# Minibinder interface with the Photosystem II lipoprotein Psb27

Target, Psb27 from Synechocystis sp.: CDSGTGLTGNYSQDTLTVIATLREAIDLPQDAPNRQEVQDTARGQINDYISRYRRKGDAGGLKSFTTMQTALNSLAGYYTSYGARPIPEKLKKRLQLEFTQAERSIERGV

Starting binder: MSDKEDLAIEFVKKMAEITKDIGEDAMKEAKGKEDKGKLKKEFKKFKKKMDKNAKDFAKDLLSDDN

The predicted pose of the binder on its target:
Amino acid sequence: CDSGTGLTGNYSQDTLTVIATLREAIDLPQDAPNRQEVQDTARGQINDYISRYRRKGDAGGLKSFTTMQTALNSLAGYYTSYGARPIPEKLKKRLQLEFTQAERSIERGV
Amino acid sequence: MSDKEDLAIEFVKKMAEITKDIGEDAMKEAKGKEDKGKLKKEFKKFKKKMDKNAKDFAKDLLSDDN
């Protein structure tokens, strides 16, 4: 059932869910009225996703998971350290590239 | 060398690269001397967290007994 973060325990499904949420979060305008809510949801999903899959089976050896870890740690670290400052364009572009690479890795089963 | 060792090396390198890029971009957007001082403090926190995250992930990735 719903655990409050929307993650199910299915690796491929949860990875795609997190990617979708984070794409929405980084594309929000700085003046979006729901910006904080979307960022809070994203942080919850990041924490839950990493906690579920960091040590589970061989997920840690998959290229899709390593790519996600790069993206997730970068974004979470940014939010923690730089606070409410806008996300730099280079970080947004890097995140979009990494999300696309993770999606392709999942399609390939890697 | 194993596939997991290659992934750990790549992860650490990417995290270092990302840390540098973000710090440089943030400094370029600084608005005066006061803001530059704040950004330097924020970057020190950021680098420390990114280094820790990279180290922890690499250790977990290379561990057989998790």
């Amino acid at each position: 059932c719903d655990s409050g973060t929307g993650l199910t325990g299915n690796y491929s499904q949860d990875t795609l869910t997190v990617i979708a949420t984070l794409r929405e979060a980084i594309d929000l305008p700085q003046d979006a009225p729901n910006r904080q809510e979307v960022q809070d949801t994203a942080r919850g999903q990041i924490n839950d996703y990493i906690s579920r899959y960091r040590r589970k089976g061989d997920a840690g050896g998959l290229k899709s998971f390593t790519t996600m870890q790069t993206a997730l740690n970068s974004l979470a670290g940014y939010y923690t350290s730089y606070g409410a400052r806008p996300i730099p364009e280079k970080l947004k572009k890097r995140l979009q590239l990494e999300f696309t690479q993770a999606e392709r890795s999942i399609e390939r089963g890697v | 060398m194993s596939d997991k060792e290659d992934l750990a090396i790549e992860f650490v390198k990417k995290m270092a690269e990302i840390t540098k890029d973000i710090g440089e971009d943030a400094m370029k957007e600084a608005k005066g001397k006061e803001d530059k001082g704040k950004l330097k403090k924020e970057f020190k926190k950021f680098k420390k967290k990114m280094d820790k995250n990279a180290k922890d992930f690499a250790k977990d990735l290379l561990s057989d007994d998790n």

The binder has 66 residues and lays two helices across a mostly helical site. At one end, the target presents Y78, Y82, P88 and L91, bordered by the basic R85, K90 and R94. The middle is lined with small or polar residues, including T70, N73, S74 and G77, and the far end holds F65, T66 and the R54 loop. All structures and outcomes here come from computation, and none has been measured experimentally.

Each trial is compared with the baseline, the best design up to that point.

## The target's tyrosines and R85

Trial 1, I22V/D35E/F43H, scores far above the starting design and becomes the baseline. The binder's smaller V22 keeps the contacts of I22 with target Y78, Y82 and L91, and E35 keeps the salt bridge to target R85. Where F43 only grazed target Y82, H43 forms a hydrogen bond with it. A better fit at position 22 or a polar partner for the tyrosine could contribute, but the mutations arrive together and none can take sole credit.

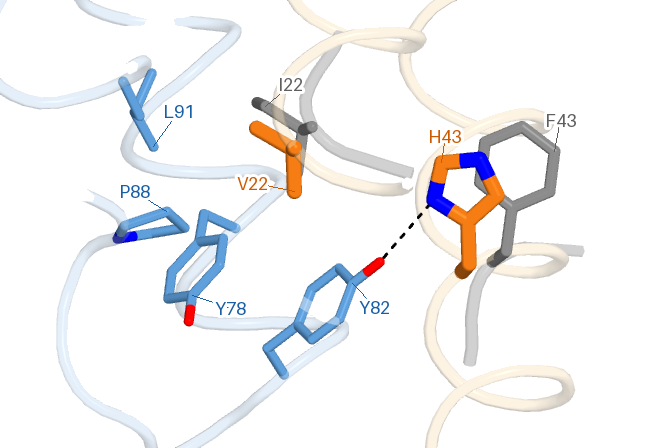
I22V and F43H near target Y78, Y82, P88 and L91, with old side chains in gray, new ones in orange and target residues in blue. The close-ups each come from a single predicted structure, whose polar contacts are dashed; a bond that most other predictions lack is treated as absent in the text.

In trial 2, L39I/E42I/M50S, predicted affinity decreases. Binder L39 rested against target Y82 and R85, whereas I39 hardly reaches R85. I42 still meets Y82 but cannot form the salt bridge that E42 made with R85, and the short S50 gives up the methionine's contact with target S74. Thinner packing along the second helix is a plausible cause.

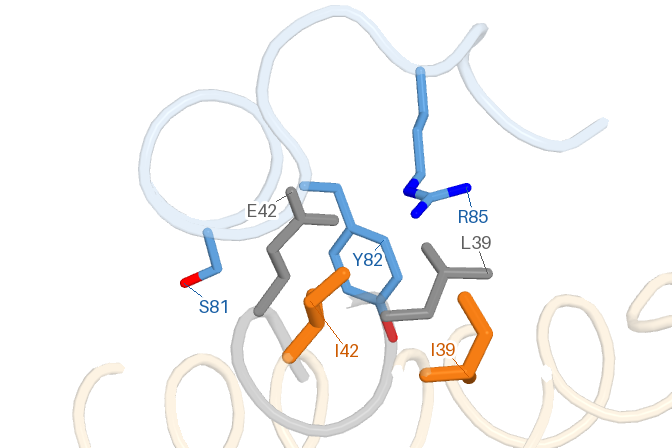
E42I and L39I beside target S81, Y82 and R85.

Trial 3, K38E/L39D/F46S, scores far below the baseline. The binder can no longer be placed reliably, so only the old contacts offer clues. Its K38 merely brushed target R85, but L39 covered Y82 and R85, and F46 lay across G77, Y78, S81 and Y82. Although acidic residues might seem to suit the nearby arginine, they probably cannot make up for the loss of so much nonpolar surface.

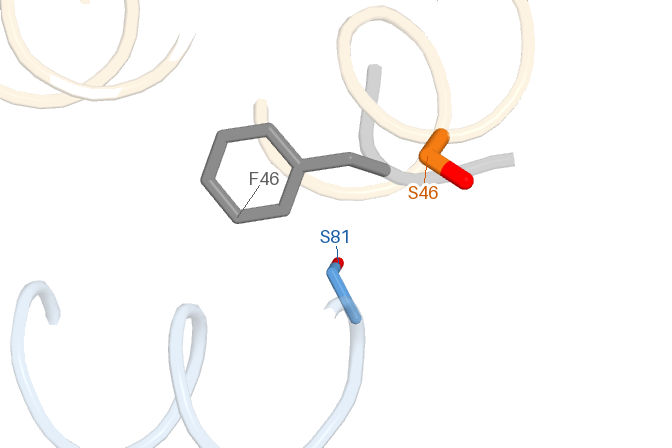
F46S with target S81, the previous binder superposed on the new pose.

## The target surface along the first helix

With K14N/M15S/H43V in trial 4, predicted affinity decreases sharply, and the binding mode becomes uncertain. In the baseline, binder K14 lies against target T70, pairs with E98 and hydrogen bonds to Q101, while M15 meets N73 and H43 bonds to Y82. Asparagine and serine have less reach, and valine has no polar group, so the design may be losing several supports at once.

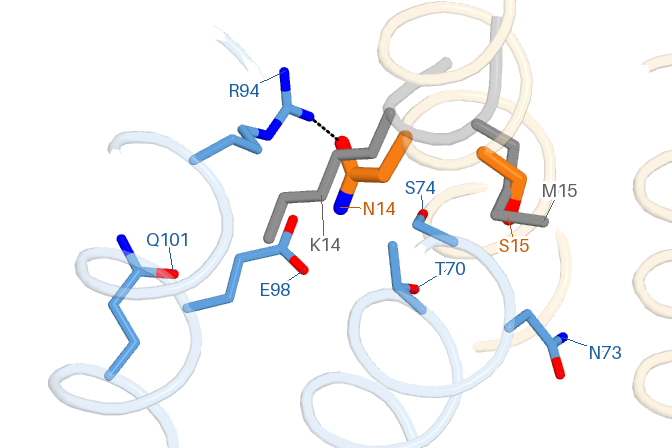
K14N and M15S with target T70, N73, S74, R94, E98 and Q101.

Trial 5, D3L/A26M/D65N, scores slightly above the baseline, and all three mutations carry forward. Binder A26 touched only target Y82, while M26 extends to Y78, R85 and P88 as well. L3 makes only glancing contact with target L62, and position 65 stays out of the interface. A flexible nonpolar chain suits tyrosine and proline rings, which makes M26 the likeliest contributor, though it is not tested alone.

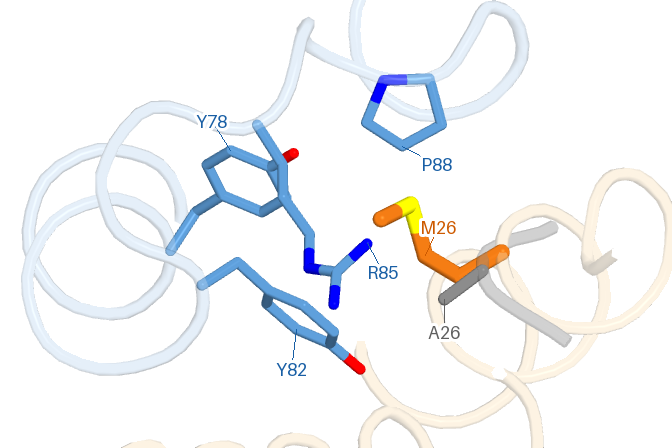
A26M among target Y78, Y82, R85 and P88.

Trial 6 introduces K14L/H43W/L61T and scores far below the new baseline, with no dependable pose. Leucine cannot reproduce the salt bridge from binder K14 to target E98, and tryptophan is much bulkier than the histidine that bonded to target Y82. Binder L61 had only a marginal contact with target L62, so the first two mutations are the stronger suspects.

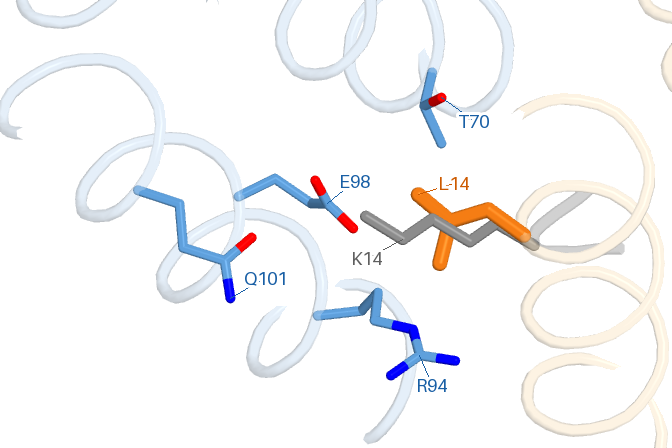
K14L with target T70, R94, E98 and Q101.

For L7S/K14Y/M50Y, trial 7, the decrease in predicted affinity is large, and the new contacts cannot be trusted. Previously, binder L7 sat against target L62 and T66, K14 paired with E98, and M50 lay on S74. The variant shrinks the first side chain, removes the charge from the second and puts a rigid ring at the third. Any of these could unseat the helices.

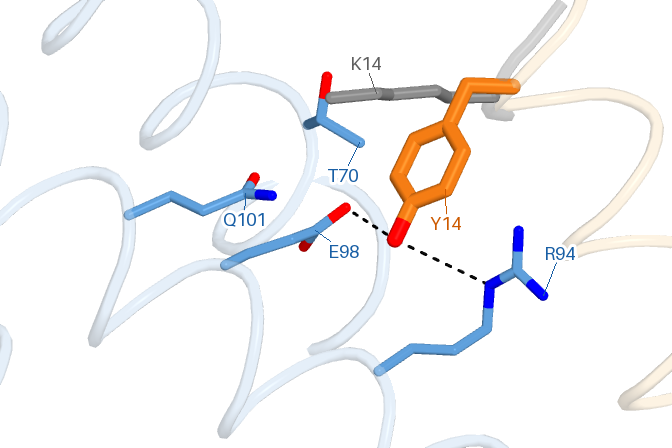
K14Y shown with target T70, R94, E98 and Q101.

Trial 8, L7F/M15T/F46L, also scores far below the baseline and leaves the binder's placement unresolved. The mutations alter the residues facing target L62 and T66, N73, and the patch from G77 to Y82, respectively. Positions 7 and 46 both remain hydrophobic, which hints that shape matters too, although the shorter, branched T15 could also be responsible.

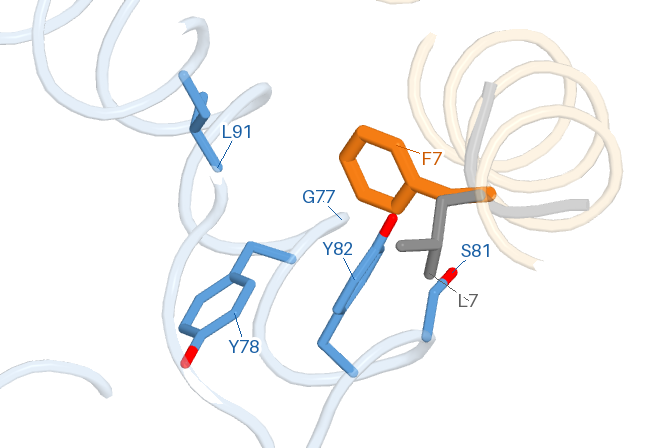
L7F, with the previous binder overlaid on the new pose and target G77, Y78, S81, Y82 and L91 drawn.

## The tyrosine patch and the basic rims

Predicted affinity decreases in trial 9, V22I/E42Q/H43Y. Binder I22 keeps target Y78, Y82 and L91 but lacks the valine's contact with P88. Q42 exchanges the R85 salt bridge for a hydrogen bond to the backbone of target S81, and Y43 only skims Y82. Elsewhere, the salt bridges from binder K14 to target E98 and from binder E17 to target R94 disappear. The result agrees with trial 1 in suggesting valine at position 22, but both trials also change position 43.

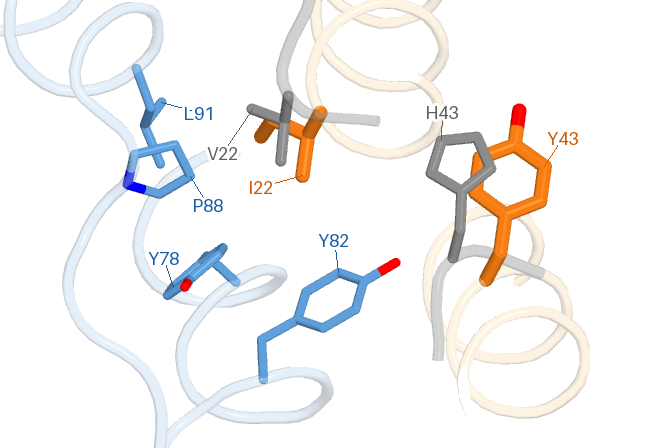
V22I and H43Y near target Y78, Y82, P88 and L91.

Trial 10, D21Y/D60N, scores about level with the baseline and is not kept. Binder Y21 lies along target K90 and R94 instead of pairing with R94 by charge. N60 replaces a salt bridge to target R54 with packing and a hydrogen bond to its backbone. Lysine and arginine have long nonpolar stems, so the new contacts may offset the lost ones.

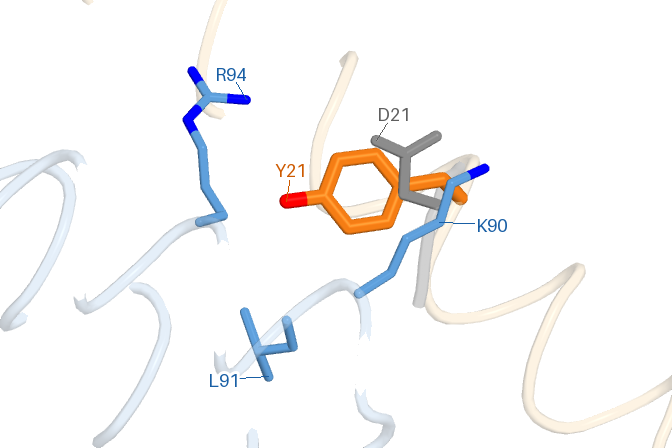
D21Y beside target K90, L91 and R94.

D25A/D60E, trial 11, gives a slight increase in predicted affinity and becomes the baseline. Binder A25 stays on target P88 but drops the aspartate's contacts with K90. The longer E60 keeps the salt bridge to target R54 and also lies against that residue, while binder K14 regains packing with target E98 and a hydrogen bond to Q101. Alanine and glutamate both favor helices more than aspartate does, which may add to the small gain.

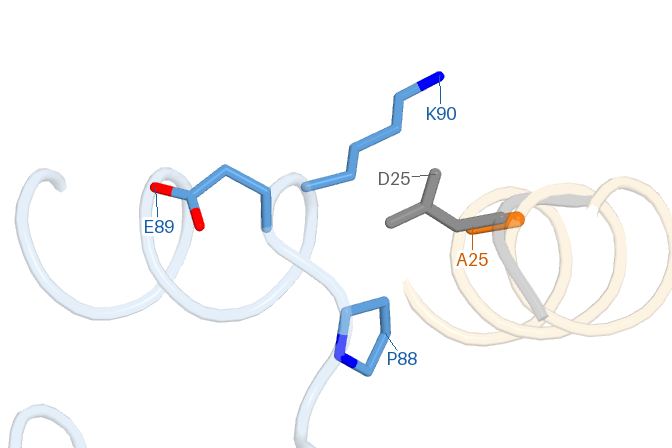
D25A next to target P88, E89 and K90.

## The middle of the site and its flanks

Trial 12, I18S/H43F/F46Q, scores far below the baseline and yields no credible binding mode. Binder I18 had bridged target S74 and R94, H43 had bonded to Y82, and F46 had covered G77 and its neighbors. Making two hydrophobic contact residues polar is a likely cause, though the return to F43 cannot be separated from it.

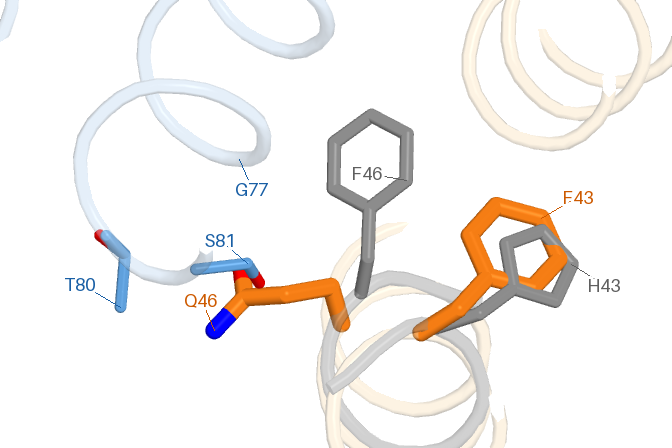
F46Q and H43F with target G77, T80 and S81, the previous binder aligned to the new pose.

Predicted affinity is essentially unchanged by F11H/H43Y/F57K in trial 13, so the baseline stands. Binder H11 keeps the phenylalanine's contacts with target Q69 and T70, reaches T66 and adds a hydrogen bond to T70. K57 loses target F65 but bonds to Q69 and the G60 backbone. This fairly polar stretch appears to accept polar partners. Y43 again loses the hydrogen bond to target Y82, suggesting that this bond is dispensable.

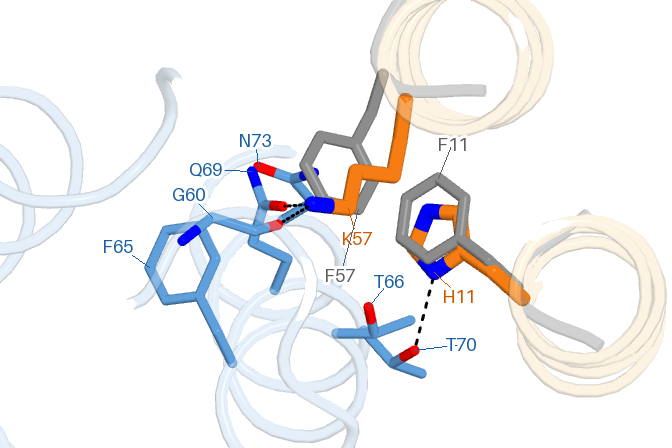
F57K and F11H with target G60, F65, T66, Q69, T70 and N73.

In trial 14, L7D/F46T, predicted affinity decreases steeply, and the pose is too uncertain to interpret. Aspartate puts a charge where binder L7 met target G61, K63 and T66. Threonine is probably too small to replace F46 over target G77, where the lack of a side chain leaves room for a flat ring. Every variant that replaces F46 or L7 falls far below its baseline, though each carries other changes.

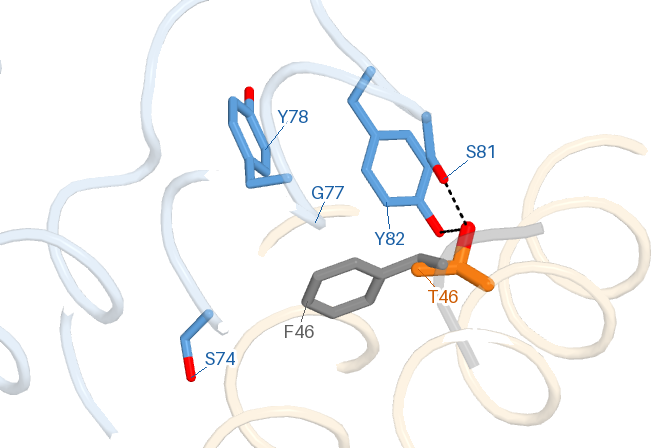
F46T with target S74, G77, Y78, S81 and Y82.

Trial 15, F11T/E35Y, scores below the baseline. Binder T11 only brushes target T66 and T70, where F11 rested on Q69 and T70, and Y35 offers target R85 a hydrogen bond in place of a salt bridge. Since histidine is tolerated at position 11, any cost there more likely reflects lost size than added polarity.

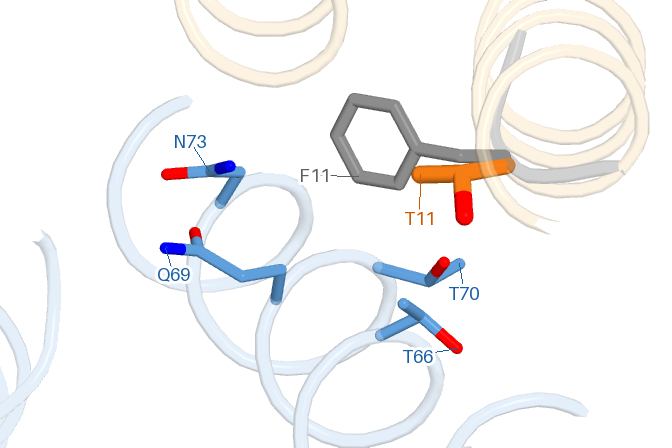
F11T near target T66, Q69, T70 and N73.

Trial 16, E42N/K49I, scores about the same as the baseline and is not carried forward. Binder N42 stays against target S81 and Y82 without the R85 salt bridge, and I49 touches target T80 as the lysine did. The hydrogen bond from binder H43 to target Y82 is also lost, so neither polar interaction seems essential here.

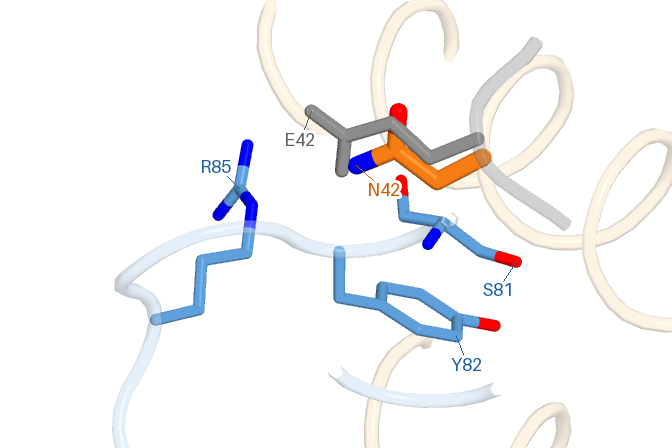
E42N beside target S81, Y82 and R85.

## The whole interface

The best design comes from trial 11 and carries D3L/I22V/D25A/A26M/D35E/F43H/D60E/D65N. It scores far above the start, and its interface is predicted with moderate confidence.

Final binder: MSLKEDLAIEFVKKMAEITKDVGEAMMKEAKGKEEKGKLKKEHKKFKKKMDKNAKDFAKELLSDNN

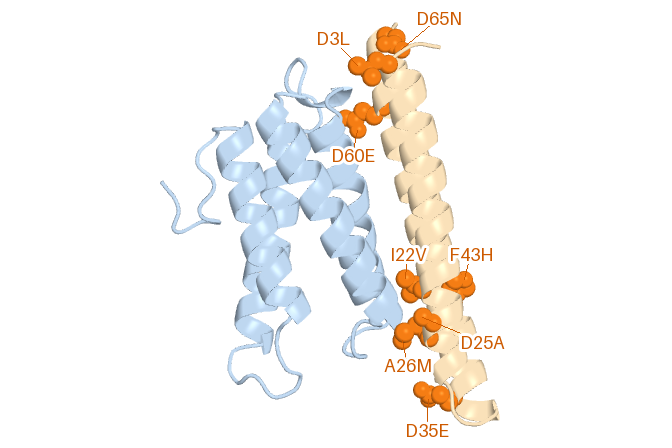
The final complex, with the target in pale blue, the binder in pale orange and side chains that differ from the start as orange spheres.

The predictions favor a binder that surrounds target Y78 and Y82 with well-fitted nonpolar side chains: phenylalanine at 46, a compact valine at 22, methionine at 26 and leucine at 39. Along the rest of the site, they favor leucine at 7, hydrophobic residues with enough reach at 15, 18 and 50, and a lysine at 14 that can pair with target E98. These preferences are inferred from combined mutations.

Other binder positions look more flexible. Position 11 accepts phenylalanine or histidine, and 57 can take lysine alongside H11. H43 and E35 belong to the largest predicted gain and are worth keeping, even though the H43 hydrogen bond appears optional. Acidic residues at 21, 42 and 60 suit the target's basic rims, but neutral ones that keep contact can score about as well.

The changes to avoid are replacing F46, K14 or L7, and swapping several hydrophobic contact residues for short or polar ones at once.